The target was an HTH-like (helix-turn-helix-like) domain-containing protein from Enterobacterales. Its site consisted mostly of helical surface and a neighbouring loop, and the binder was a nanobody.

Target sequence: MKYVFIEKHQAEFSIKAMCRVLQVARSGWYAWRQRRHQINRRQQFRLVCDDAVRQTFAKAKQRYGAPRLADELPEYNIKTIAASLRRQGLRAKASRRFSPLSYREHV

Starting nanobody: EVQLVESGGGLVQPGGSLRLSCVGSGRTSGILYTGWYRQAPGQEPEFLARIYFNGLTDYADSVKGRFTISRDLAKSTVYLQMDYLKPEDTAVYYCNAELVRRGDNAWGQGTQVTVSS

Predicted structure:
């Protein structure tokens, strides 16, 4: 997409020059950038949240579920943290010594 | 809570360069994007540049081609490289971070940049 190329290279080349070469209006570029900024906030929130949850989960040695992680991450509510854990496939460790096979169950 | 501290301002001749630094501390895990603004005496604050969590950048037309925003994630630092400085770039430069809580922002105290012969 021509606008994505402009965004990627804007530190290297002028917007005016790139718009001329790519045959796009500068006004179209600025309108696209404004809409992308709104989309970027939602995308940034998810990326930031998932990174914070993943790092905090690792610091807790994978023992904390969403309620305990929320104590460490007060900027996010429990539902947000739970959704982040599900998206990333992160599950709190449980004792596996006696999963459903506890020795009292074999009778 | 996020705290931001700018440094690197000073006096420079026209045509010169400066690199500003913005060091973040505290709950930096709540930052969506970090950027730079400036304010000259008697002027409204002016957006200059921002860098998003995923590394995308955005620049005001007034500084494009002369200013470059970058970061060092290991140091929790965002930089503004300013080249070909002009007297009209003279201002107090502020670092800003947009936070995950809507309406929350963190601002530094500002660093003075003076471009004069």
């Amino acid at each position: 997409m021509k606008y994505v190329f402009i965004e990627k290279h804007q530190a290297e080349f002028s917007i005016k020059a790139m718009c001329r070469v790519l045959q796009v209006a500068r006004s179209g570029w600025y309108a696209w950038r404004q809409r992308r900024h709104q989309i970027n906030r939602r995308q940034q929130f998810r990326l930031v949240c998932d990174d914070a949850v993943r790092q905090t989960f690792a610091k807790a040695k994978q023992r904390y579920g969403a309620p305990r992680l929320a104590d460490e991450l007060p900027e996010y509510n429990i539902k947000t943290i739970a959704a982040s854990l599900r998206r990333q496939g992160l599950r709190a460790k449980a004792s596996r010594r006696f999963s459903p096979l506890s020795y009292r169950e074999h009778v | 809570e996020v705290q931001l501290v700018e440094s690197g301002g000073g006096l420079v001749q026209p045509g010169g360069s400066l690199r500003l630094s913005c060091v973040g501390s505290g709950r930096t895990s709540g930052i969506l994007y970090t950027g730079w603004y400036r304010q000259a005496p008697g002027q409204e604050p002016e957006f200059l540049a921002r860098i998003y969590f995923n590394g995308l950048t955005d620049y005001a037309d007034s500084v494009k081609g002369r200013f470059t925003i970058s970061r060092d994630l290991a140091k929790s630092t965002v930089y503004l490289q300013m080249d070909y400085l002009k007297p009209e770039d003279t201002a107090v430069y502020y670092c800003n971070a947009e936070l995950v809580r809507r309406g929350d922002n963190a601002w530094g105290q500002g660093t003075q940049v003076t471009v004069s012969s």

Residues are numbered sequentially along each chain, without an antibody numbering scheme. At the outset, the binder's CDR1 and CDR2 loops lay along the target's helical stretch from His37 to Asp51, while CDR1 and CDR3 also reached the target loop around Glu75. Each candidate was made from the best design so far, the incumbent, and compared with it. All structures and binding outcomes here were computed, and none was measured.

## Candidate 1: position 30

With serine in place of Gly30 in CDR1, computed binding went up. Both residues only grazed the target's Val48 and Glu75. The binder's Val100 gained a contact with target Val48, but the contacts offered no clear explanation. Ser30 was carried forward.

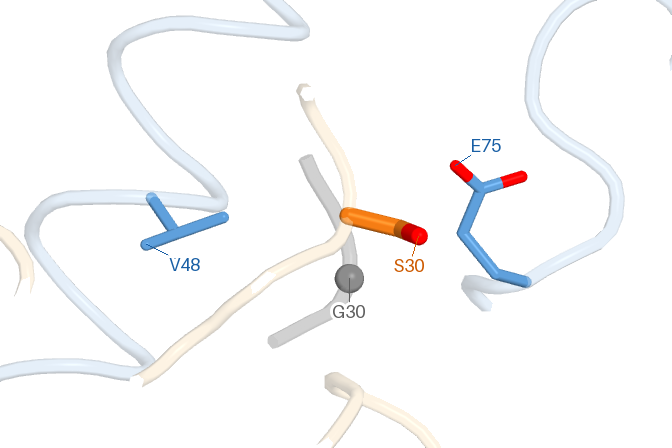
Serine in place of Gly30 near target Val48 and Glu75, with the old side chain gray, the new one orange and target residues blue. Throughout, dashed lines are the polar contacts of just the one model drawn; the discussion ignores those that don't recur across predictions.

## Candidate 2: position 54

Aspartate in place of Asn54 in CDR2 left predicted affinity about the same. It kept the backbone hydrogen bond to target Gln44 and the contact with target Leu47, and added a side-chain bond to Gln44. That bond may only have repaid the cost of stripping water from a charged group. Asn54 stayed.

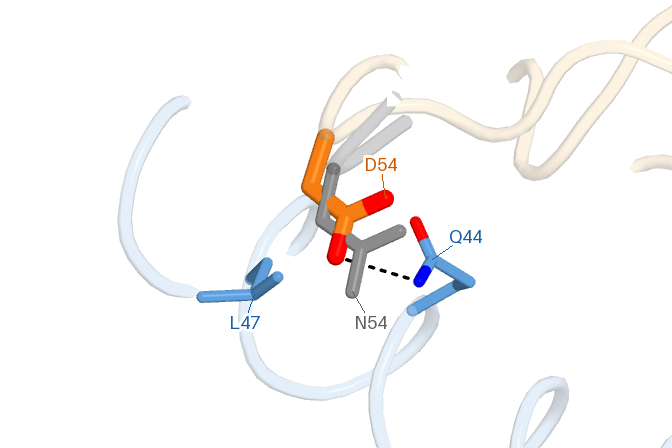
Aspartate in place of Asn54, with target Gln44 and Leu47.

## Candidate 3: position 56

Computed binding held level with aspartate in place of Leu56 in CDR2. Neither residue touched the target consistently, which probably explains why such different chemistry mattered so little. The incumbent stood.

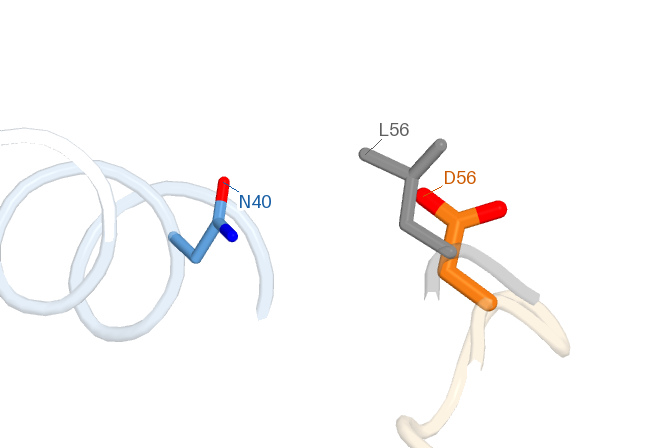
Aspartate in place of Leu56, with target Asn40.

## Candidate 4: positions 33 and 53

Glutamate in place of Tyr33 in CDR1, together with leucine in place of Phe53 in CDR2, decreased predicted affinity sharply. Tyr33 had rested against target His37, and Phe53 against target Leu47, Val48 and Asp51. The candidate could not be placed reliably on the target and was dropped. Losing both rings may have removed too much packing, but neither edit could be blamed alone.

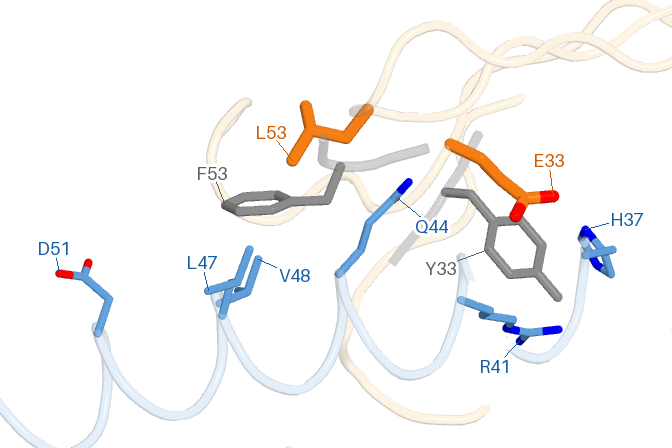
Glutamate in place of Tyr33 and leucine in place of Phe53, with target His37, Arg41, Gln44, Leu47, Val48 and Asp51.

## Candidate 5: position 32

With tryptophan in place of Leu32 in CDR1, computed binding went down steeply. Leucine had nestled among the target's Arg41, Gln44, Phe45 and Val48. No trustworthy bound arrangement emerged for tryptophan, so crowding by its large ring was only a plausible cause. Leu32 was retained.

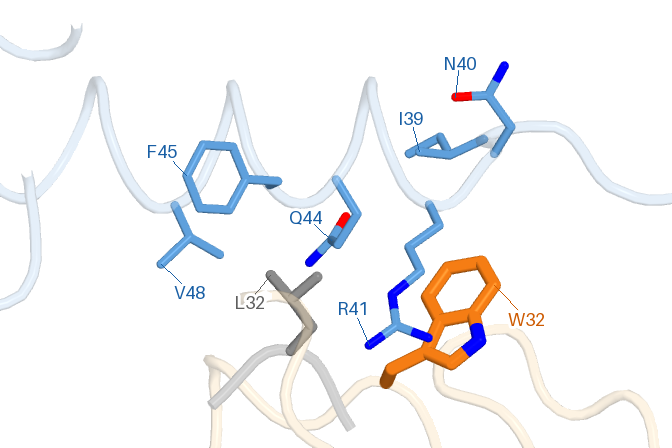
Tryptophan in place of Leu32, with target residues including Arg41, Gln44, Phe45 and Val48.

## Candidate 6: positions 32 and 54

Predicted affinity decreased greatly with glutamine in place of Leu32 and isoleucine in place of Asn54. The complex was too uncertain to read contacts from. A polar amide may have suited the target's nonpolar Phe45 and Val48 poorly, though isoleucine could also have disturbed hydrogen bonding to target Gln44. Neither edit was kept.

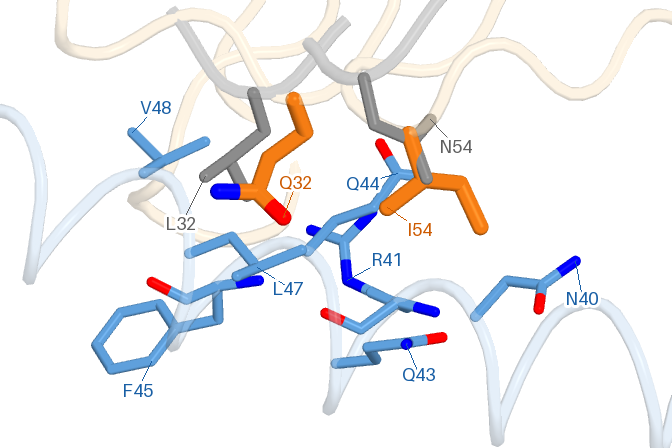
Glutamine in place of Leu32 and isoleucine in place of Asn54, with target residues including Gln44, Phe45, Leu47 and Val48.

## Candidate 7: position 53

Isoleucine in place of Phe53 made little difference to computed binding. It kept the backbone hydrogen bond to target Gln44 and leaned on that residue, leaving target Leu47, Val48 and Asp51. New contacts elsewhere, including a backbone hydrogen bond from binder Tyr59 to target Arg33, may have offset the losses. The incumbent remained.

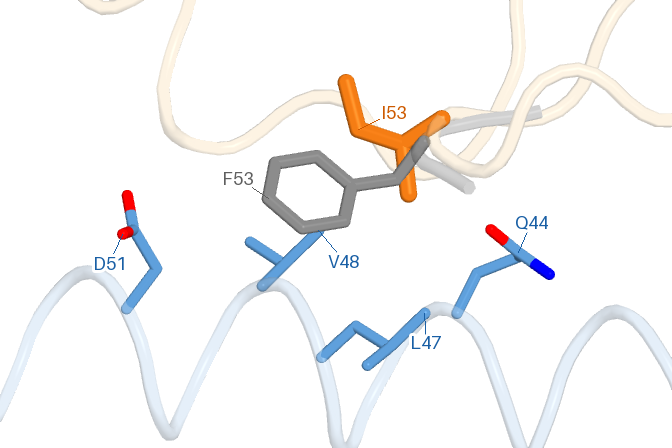
Isoleucine in place of Phe53, with target Gln44, Leu47, Val48 and Asp51.

## Candidate 8: positions 53 and 102

With tyrosine in place of Phe53 and glutamine in place of Arg102 in CDR3, predicted affinity increased. Tyrosine preserved the ring's packing, extended it to target Gln44 and added a hydrogen bond to target Asp51. Glutamine scarcely reached target Arg41, but it removed a positive charge that had sat beside that positive residue. Either change could have helped, and both entered the incumbent.

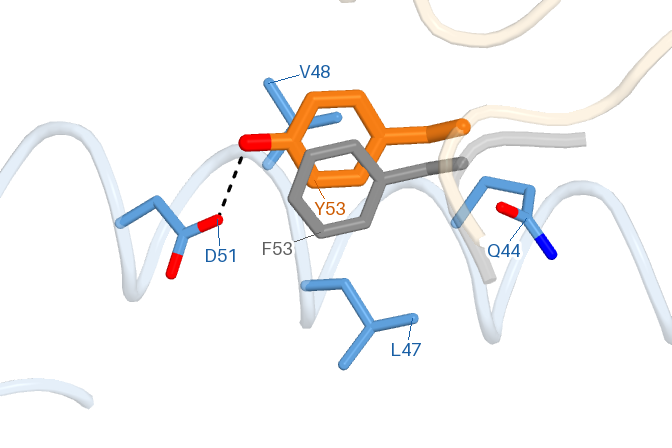
Tyrosine in place of Phe53, with target Gln44, Leu47, Val48 and Asp51.

## Candidate 9: position 102

Computed binding was essentially unchanged by aspartate in place of Gln102. A salt bridge formed with target Arg41, while binder Leu99 lost its backbone hydrogen bond to the same arginine. One interaction may simply have replaced the other. Gln102 stayed.

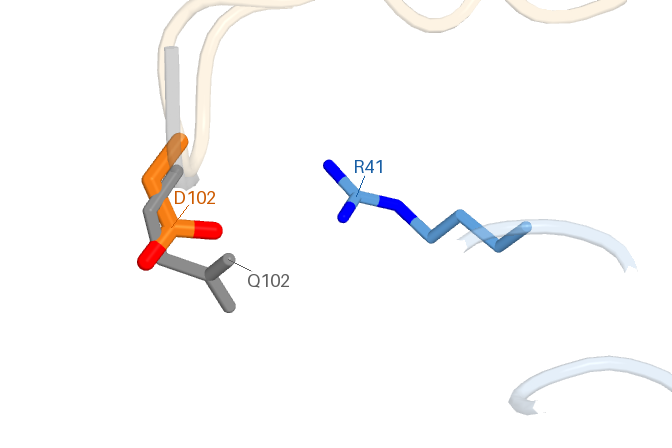
Aspartate in place of Gln102, with target Arg41.

## Candidate 10: position 100

Proline in place of Val100 in CDR3 sent computed binding up. It retained contact with the target's Phe45, Glu75 and Tyr76 but released Val48, and binder Asp58 gained a salt bridge with target Arg33. The compact ring may have fitted the aromatic surface better, or steadied the loop. This candidate became the incumbent.

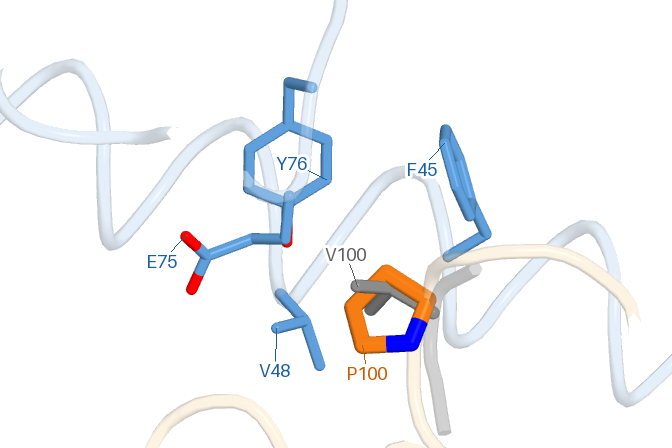
Proline in place of Val100, with target Phe45, Val48, Glu75 and Tyr76.

## Candidate 11: positions 54 and 100

Predicted affinity decreased with serine in place of Asn54 and valine in place of Pro100. Serine maintained hydrogen bonding to target Gln44 but no longer packed against it. Valine regained target Val48, while binder Tyr33 and Leu99 lost contacts with target Arg41. The decline matched the earlier preference for proline, although serine may have contributed. Both edits were discarded.

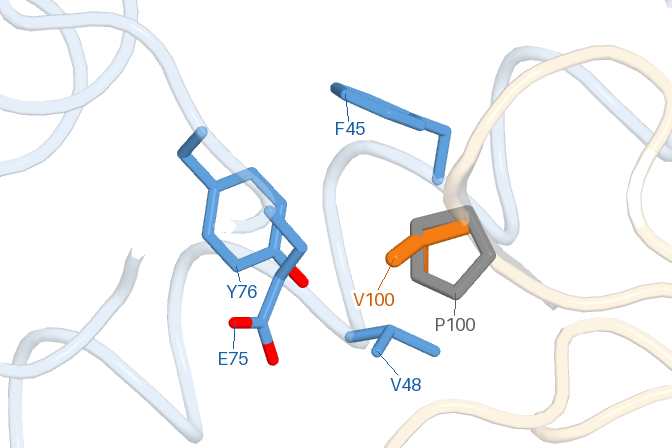
Valine in place of Pro100, with target Phe45, Val48, Glu75 and Tyr76.

## Candidate 12: position 30

Arginine in place of Ser30 left predicted affinity roughly where it was. The longer side chain reached target Ala52 and formed a salt bridge with target Glu75, but binder Leu99 lost its bond to target Arg41. That loss, or the cost of ordering a flexible side chain, may have cancelled the gain. Ser30 remained.

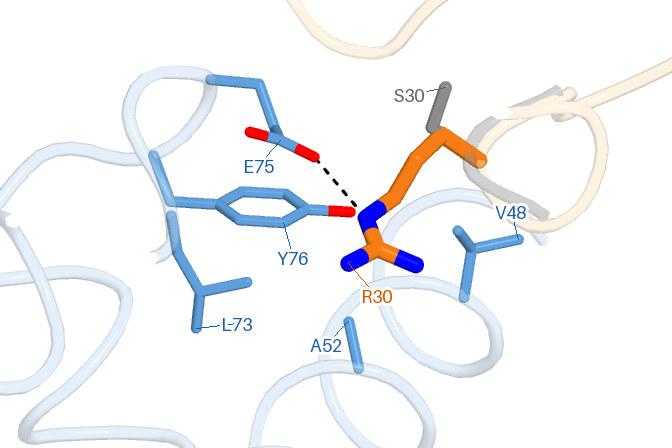
Arginine in place of Ser30, with target Val48, Ala52, Leu73, Glu75 and Tyr76.

## Candidate 13: position 53

With phenylalanine in place of Tyr53, computed binding went down. The ring still lay against target Gln44, Leu47 and Val48, but its hydrogen bond and packing with target Asp51 disappeared. Because only a hydroxyl was removed, this comparison isolated that group's value, which probably came from the bond to Asp51. The incumbent kept Tyr53.

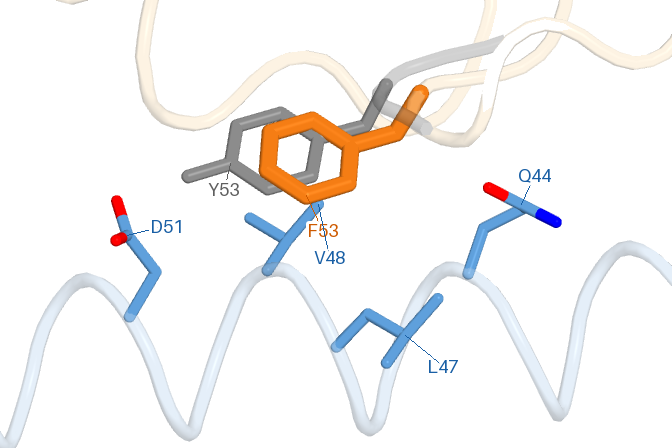
Phenylalanine in place of Tyr53, with target Gln44, Leu47, Val48 and Asp51.

## Candidate 14: position 100

Isoleucine in place of Pro100 brought a large decrease in predicted affinity. Like valine, it touched target Val48, but both it and binder Arg101 lost contact with target Glu75. The salt bridge from binder Asp58 to target Arg33 also vanished. A bulkier, beta-branched side chain may have pushed CDR3 out of position. The edit was rejected.

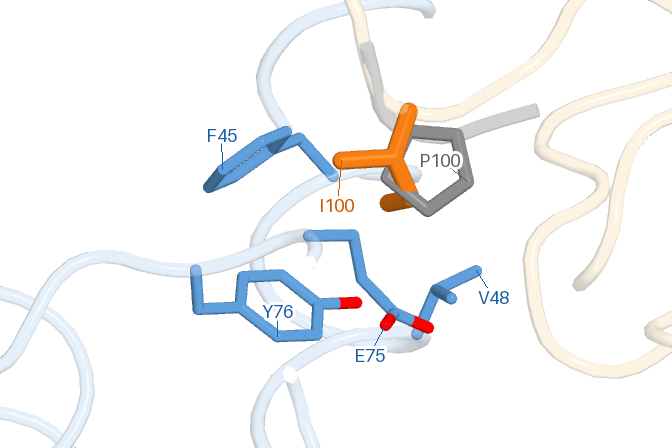
Isoleucine in place of Pro100, with target Phe45, Val48, Glu75 and Tyr76.

## Candidate 15: position 32

Tried on the newer incumbent, tryptophan in place of Leu32 sent computed binding down. This time it could be placed, and it met the same target residues as leucine. However, the binder's Leu99, Pro100 and Arg101 lost contacts with the target's Arg41, Phe45 and Glu75, respectively, suggesting that the ring crowded CDR3. Leu32 stayed.

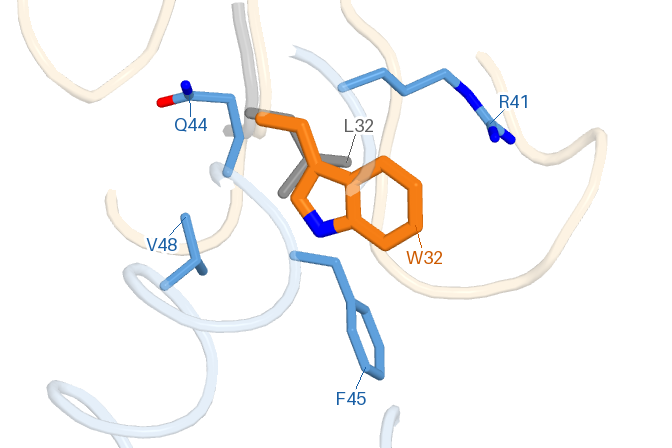
Tryptophan in place of Leu32, with target Arg41, Gln44, Phe45 and Val48.

## Candidate 16: position 32

Predicted affinity decreased with phenylalanine in place of Leu32. Contact with target Gln44 was lost, and binder Leu99 and Pro100 again let go of target Arg41 and Phe45. A new hydrogen bond from binder Ser30 to target Glu75 did not make up the difference. Even this smaller aromatic seemed too bulky, and the incumbent stood.

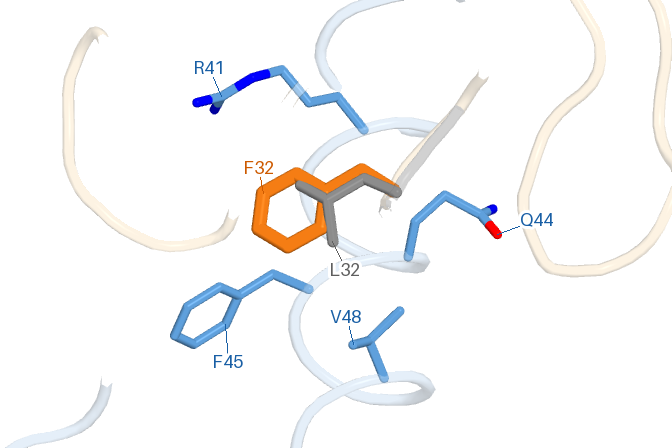
Phenylalanine in place of Leu32, with target Arg41, Gln44, Phe45 and Val48.

## Candidate 17: position 100

With serine in place of Pro100, computed binding hardly moved. Serine touched target Phe45 and Tyr76, giving up contact with target Glu75 but hydrogen bonding to Tyr76. Proline's rigidity therefore seemed dispensable, and compactness without beta branching may have mattered more. Pro100 was retained.

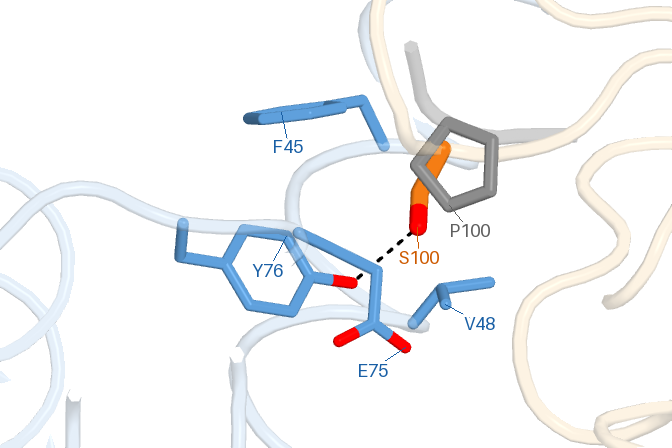
Serine in place of Pro100, with target Phe45, Val48, Glu75 and Tyr76.

## The resulting design

Candidate 10 was the best overall, carrying serine in place of Gly30, tyrosine in place of Phe53, proline in place of Val100 and glutamine in place of Arg102. Its predicted affinity was far above that of the starting nanobody, and its interface was modelled with moderate confidence.

Final nanobody: EVQLVESGGGLVQPGGSLRLSCVGSGRTSSILYTGWYRQAPGQEPEFLARIYYNGLTDYADSVKGRFTISRDLAKSTVYLQMDYLKPEDTAVYYCNAELPRQGDNAWGQGTQVTVSS

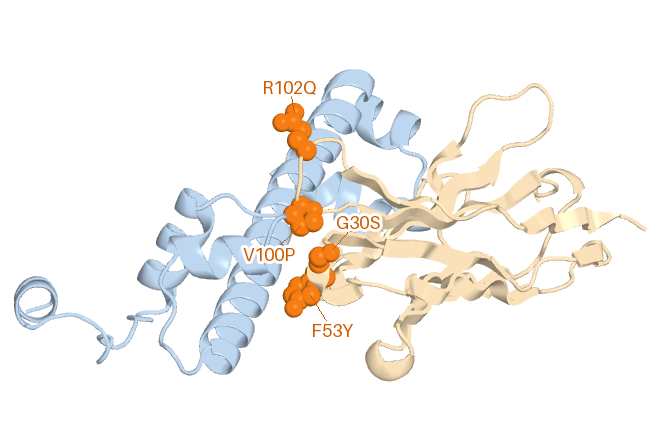
The whole final complex, with the target pale blue, the binder pale orange and side chains that differ from the start as orange spheres.

The predictions favored three features in the binder. Position 32 called for a medium-sized aliphatic side chain, leucine, against target Phe45 and Val48. Position 53 did best with tyrosine, which covered target Leu47 and Val48 while hydrogen bonding to Asp51. Position 100 suited a compact residue, proline or serine, beside target Phe45 and Tyr76.

Polar contacts, mostly untested individually, surrounded this core. Binder Tyr33, Arg50 and Tyr52 bonded to target His37, and binder Asn54 to target Gln44. Salt bridges joined binder Glu98 to target Arg41, binder Arg27 to target Glu75, and binder Asp58 and Asp61 to target Arg33. Neutral and acidic residues served about equally at binder position 102, although the benefit of removing its arginine was never isolated.

The predictions argued against aromatic bulk at binder position 32, valine or especially isoleucine at 100, and loss of the hydroxyl at 53. Charges introduced at 30, 54, 56 or 102 brought no clear computed gain, even when they made a new salt bridge.